User: How can a binder grip a surface that mixes exposed leucines, charged side chains and backbone groups that water already satisfies? That is the problem posed by a helix and neighbouring strands in the double-stranded RNA-binding domain of Drosophila melanogaster maternal effect protein staufen.

The target sequence is: NPITKLIQLQQTRKEKEPIFELIAKNGNETARRREFVMEVSASGSTARGTGNSKKLAKRNAAQALFELLEA

The starting binder, a 124-residue nanobody, is: QVQLVESGGGLVQAGGSLRLSCAASGFTSSTYTMAWFRRAPGKEREFVAAINSRNGTEYYTDSVKGRFTISRDHAKNTVSLQMNSLRPEDTAVYYCARISAGKLRRRERFIKYWGQGTRVTVSA

This is the structural model for those sequences.
Amino acid sequence: NPITKLIQLQQTRKEKEPIFELIAKNGNETARRREFVMEVSASGSTARGTGNSKKLAKRNAAQALFELLEA
Amino acid sequence: QVQLVESGGGLVQAGGSLRLSCAASGFTSSTYTMAWFRRAPGKEREFVAAINSRNGTEYYTDSVKGRFTISRDHAKNTVSLQMNSLRPEDTAVYYCARISAGKLRRRERFIKYWGQGTRVTVSA
């Protein structure tokens, strides 16, 4: 679970918890395909993830920021 | 032979916008990360933004969050950086970088492929 991994990384490093924000929802009520864009910030860095649900976008954003903080 | 070519730099007043582009050629891998770095006078290159070729994941340093947007054009093999609400502290030479295998690297010593840079000057 990328969200849990990111939170645990911040706790281990004694850094502030990640902050998530939904920044876009693409598509309309009749769209066959919807896209959510979630942004997450921590430790001076930010990453975005997308998905066809808010939950998936949040998980993808968390995975991306986890990778960036370990890079 | 591989090549990265930046364009779009220039002089702009604070609050203005610029769009940088990076054209890549000669690379054979379809899995990579393209990144923008910048070097302000008297400083080392610092990470600005990156995008993963496979899944489109975007990464930003916090100082540009909400103002800069990285994007890529699959058809033209280019990556762009839209820079809005520019500030004098954004003044720098901006470099395009390519990281093989889709990995993300923020430390200059781990990055093999660089463009020559495009100058951005933001006046007060």

Advisor: Burying polar groups costs energy unless they find new partners, so shape and chemistry both matter. All structures and binding outcomes here are computed rather than measured. Numbering runs sequentially along each chain, without an antibody scheme.

User: The start has no reliable pose, so its contacts are unknown. Rate R106H, in the binder's CDR3 loop, for its effect on binding.

Advisor: Harmful, the prediction says. The variant also lacks a dependable pose, so contacts cannot explain why. The start remains the current lead.

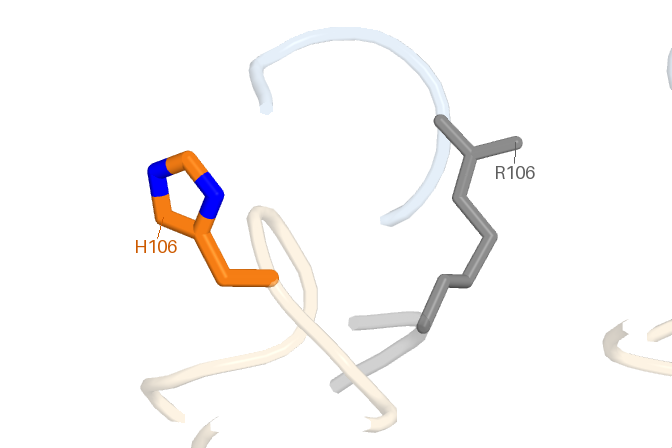
R106H, with the old binder overlaid on the new pose, shows the old side chain in gray and the new in orange, while target residues, blue in close-ups, are too distant to appear. The close-ups each come from a single predicted structure, whose polar contacts are dashed; the text follows the consensus of the predictions, so the two can differ.

User: Is S100D+L104M+I111L, all in CDR3, a stronger binder?

Advisor: No, it is predicted to be weaker and is dropped. Its placement is uncertain, and no single substitution can be blamed.

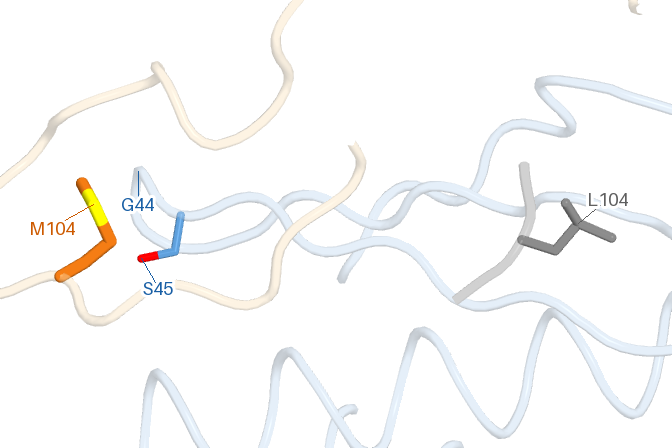
L104M is shown with target G44 and S45, the old binder overlaid on the new pose.

User: Is Y59I+R106L, in CDR2 and CDR3 respectively, harmful or helpful to the complex?

Advisor: Neither; it is modelled as roughly neutral, still with no trustworthy contacts. The current lead stays.

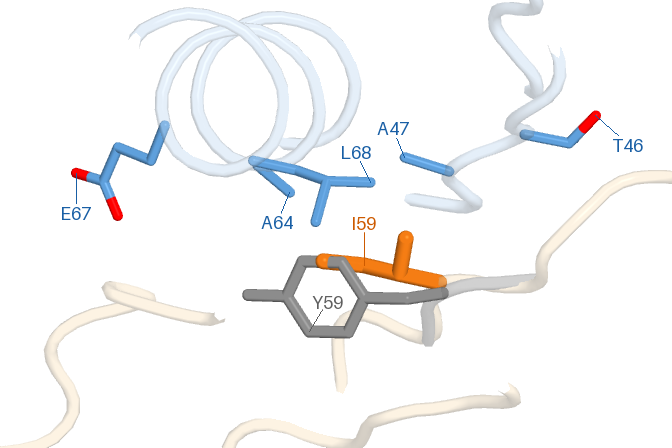
Y59I is shown with target T46, A47, A64, E67 and L68.

User: Is I99K+L104M+I111L, in CDR3, expected to increase affinity?

Advisor: No; little change is expected, and it is not kept. A pose does emerge, with binder M104 resting against target L68, while binder K99 and L111 make no lasting contact.

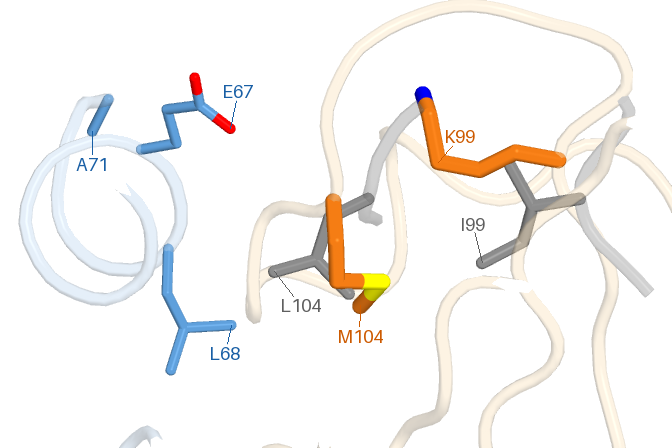
L104M and I99K are shown with target E67, L68 and A71.

User: Would Y59M, in CDR2, be preferred over the current lead?

Advisor: No; neither is predicted to bind better. Trading the aromatic ring for a flexible thioether leaves the pose unresolved, and the tyrosine stays.

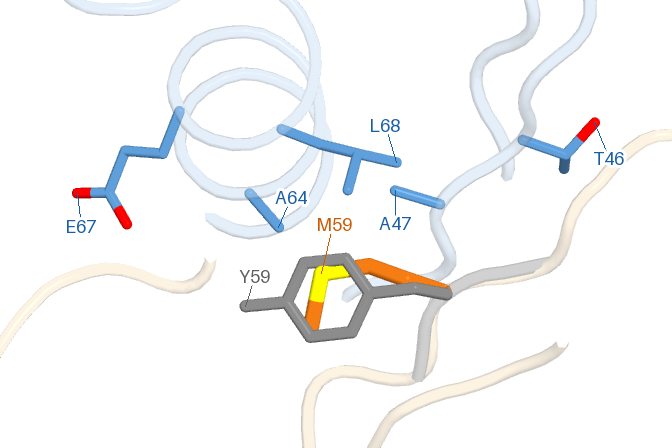
Y59M is shown with target T46, A47, A64, E67 and L68.

User: Rate T33V+G102L, in CDR1 and CDR3 respectively.

Advisor: Beneficial, according to the prediction, and it becomes the current lead. The binder now has a defined pose, although neither new residue touches the target consistently. Replacing glycine may restrict the loop and valine may improve internal packing, but their contributions cannot be separated.

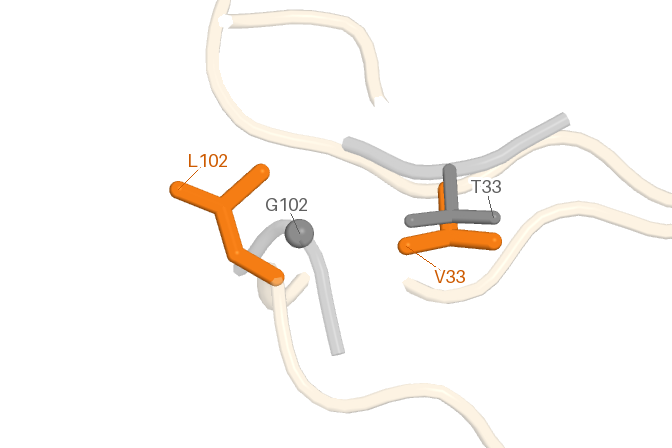
T33V and G102L are shown with no target residue near enough to draw.

User: Binder L104 now lies against target L68 and A71, while G56 in CDR2 and S100 have no stable target partner. Is G56D+S100D+L104M a stronger binder?

Advisor: No, it is computed to be weaker and is set aside. Binder M104 keeps only target L68. Elsewhere, binder Y59, T61 and K103 gain contacts, but framework F47 leaves target L68, and hydrogen bonds to target E67 and S45 disappear. Those losses may outweigh the gains.

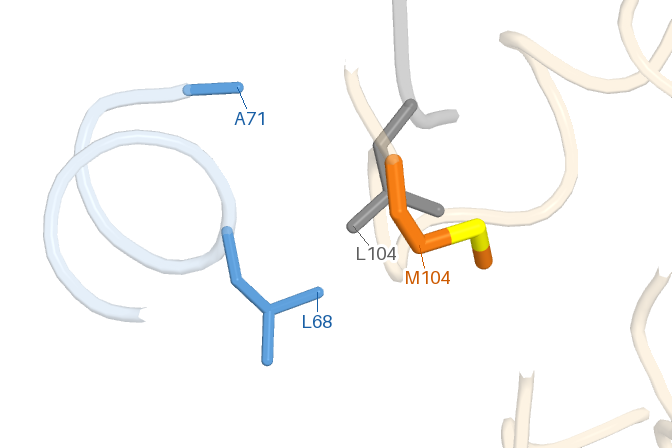
L104M is shown with target L68 and A71.

User: Binder E58, in CDR2, holds target R48 through a backbone hydrogen bond, packing and a salt bridge. Binder R105 grazes target A71. Binder R106 hydrogen-bonds to target S45 and the L68 backbone, and leans on L68 and A71. Is E58V+R105F+R106L harmful or helpful?

Advisor: Very harmful in the prediction, so it is discarded. No reliable pose survives. Hydrophobic side chains cannot supply the salt bridge or side-chain hydrogen bonds, a plausible cause, though this trial isolates no position.

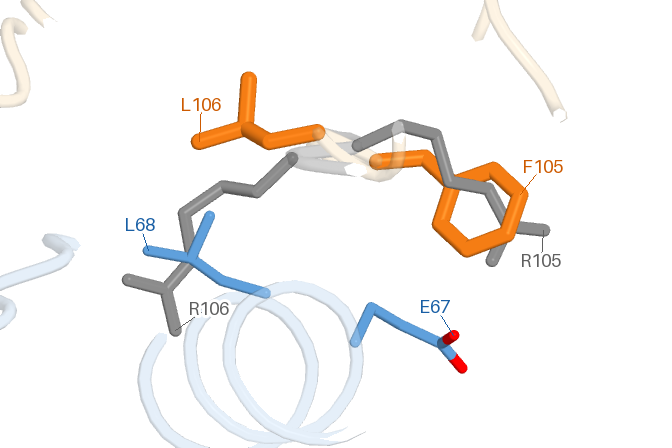
R106L and R105F are shown with target E67 and L68, the old binder overlaid on the new pose.

User: Binder I99 and S100 have no persistent contacts, and L104 still meets target L68 and A71. Is I99K+S100D+L104M expected to increase affinity?

Advisor: Yes, a large increase is expected, making this the current lead. Binder M104 packs against target L68, and their backbones hydrogen-bond. Binder K65 gains a salt bridge to target E39, while binder Y59 and K103 settle against target A47 and E67 respectively. Hydrogen bonds from binder Y59, D62 and R106 are lost.

Binder K99 and D100 make no steady target contact, so they may shape the loop. Since S100D+L104M fares worse alongside G56D, and I99K+L104M+I111L is neutral on the start, the benefit appears to depend on context.

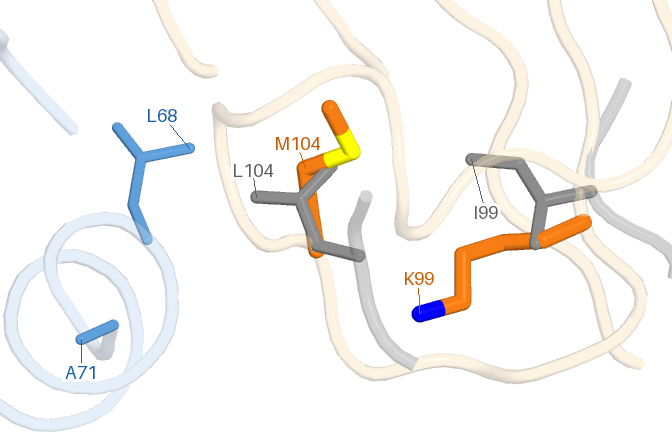
L104M and I99K are shown with target L68 and A71.

User: Binder T57, in CDR2, brushes target R48 and A64. In CDR3, R105 forms a salt bridge with target E70, and R109 skims target A71. Would T57E+R105K+R109Y be preferred?

Advisor: No, the current lead is predicted to bind far better and stays. The variant has no clear pose. Lysine keeps the charge but may lack arginine's reach, although either other substitution could be responsible.

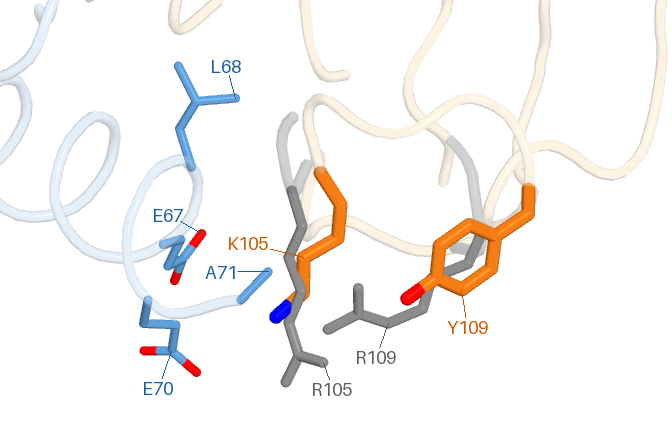
R105K and R109Y are shown with target E67, L68, E70 and A71.

User: Binder E58 has a backbone hydrogen bond and a salt bridge with target R48. Rate E58D.

Advisor: Most likely very harmful, by the prediction, so glutamate stays. Binder D58 retains both interactions, so the contacts do not explain the drop. Being a methylene shorter, aspartate may reach its partner only with strain.

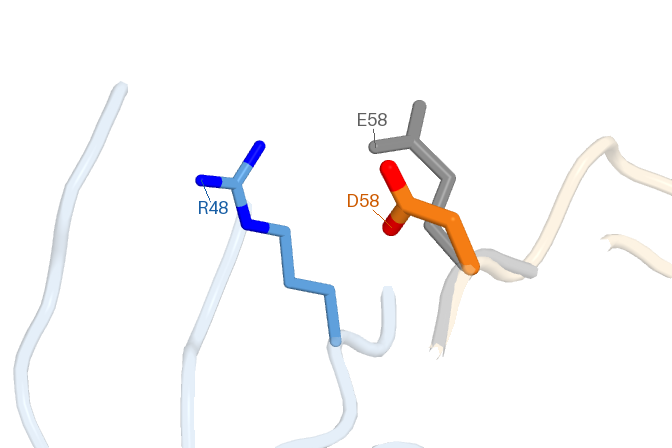
E58D is shown with target R48.

User: Binder M104 and R106 both grip target L68 by packing and backbone hydrogen bonds. R106 also contacts target S43, S45 and L69, and binder R105 pairs with target E70. Is M104W+R105A+R106M a stronger binder?

Advisor: No, it is modelled as far weaker and is rejected. Its pose is uncertain. Tryptophan may crowd the helix, and removing the arginines sacrifices polar groups; either could matter.

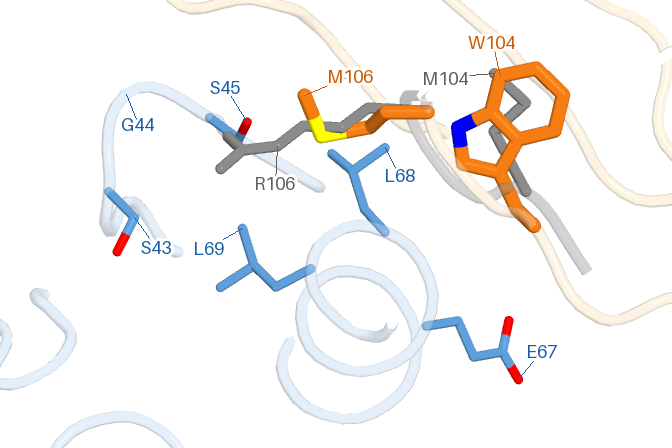
R106M and M104W are shown with target S43, G44, S45, E67, L68 and L69.

User: Binder K103, in CDR3, lies along target E67 and forms a salt bridge with E70. Is K103R harmful or helpful?

Advisor: Harmful, as computed, so lysine stays. Arginine makes the same contacts, leaving the loss unexplained, though its broader guanidinium group may fit less comfortably.

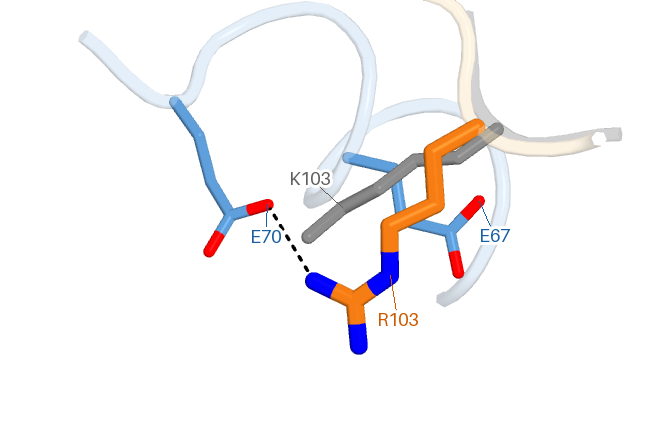
K103R is shown with target E67 and E70.

User: With binder K103 on target E67 and E70, and binder M104 on target L68, is K103H+M104W expected to increase affinity?

Advisor: No; a large decrease is expected, and the pair is dropped. The binder can no longer be placed reliably. Mostly neutral histidine would probably lose the salt bridge, and tryptophan may again be too bulky, but neither is tested alone.

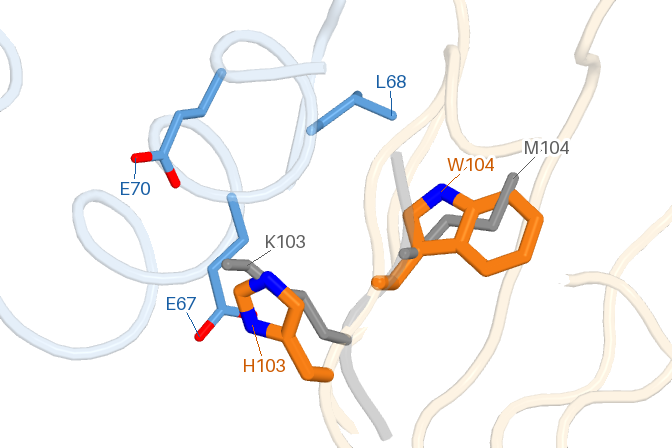
K103H and M104W are shown with target E67, L68 and E70.

User: Binder I111, in CDR3, has no sustained target contact. Would I111L be preferred over the current lead?

Advisor: Yes, it is predicted to bind better and is carried forward. Leucine makes no regular contact either, but binder R105 gains a hydrogen bond to the backbone of target A71 as binder F110 leaves that residue. The altered branching may adjust the loop. Earlier combinations containing I111L show no gain, perhaps because their other residues differ.

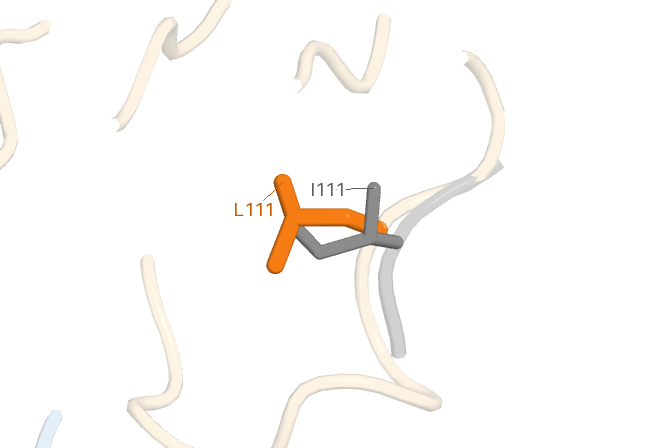
I111L is shown with no target residue near enough to draw.

User: Which design is best overall?

Advisor: The one carrying T33V+I99K+S100D+G102L+L104M+I111L, which has a confidently modelled interface and is predicted to bind far better than the start.

Its sequence is: QVQLVESGGGLVQAGGSLRLSCAASGFTSSTYVMAWFRRAPGKEREFVAAINSRNGTEYYTDSVKGRFTISRDHAKNTVSLQMNSLRPEDTAVYYCARKDALKMRRRERFLKYWGQGTRVTVSA

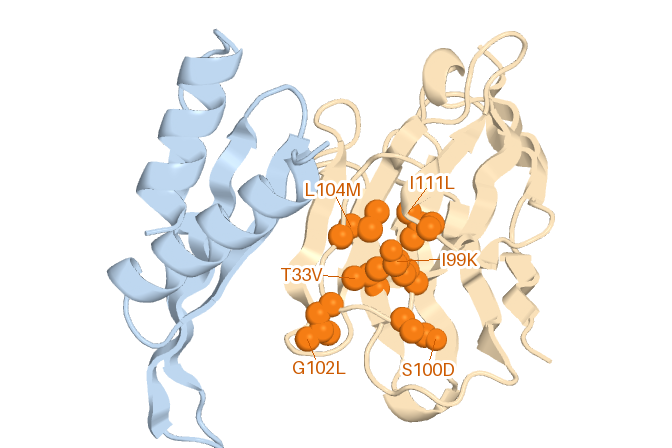
The final complex shows the target in pale blue and the binder in pale orange, with side chains that differ from the start as orange spheres.

User: What does this target want from a binder?

Advisor: The predictions favor surrounding target L68 with binder F47, Y59, M104 and R106, the last two also bonding to its backbone. Nearby they favor positive binder side chains: K103 against target E67, R105 paired with target E70, and R106 reaching target S43 and S45.

Along the strands and adjoining loop, they favor glutamate at binder 58 for target R48, lysine at binder 65 for target E39, and backbone pairing from binder E58, Y60 and D62 to target R48, T46 and G44.

They disfavor shortening binder E58, putting arginine at 103, and combinations that place tryptophan at 104 or replace both R105 and R106. Of the retained substitutions, only L104M steadily touches the target, so the predictions favor preserving the polar contacts while tuning the loop residues behind them.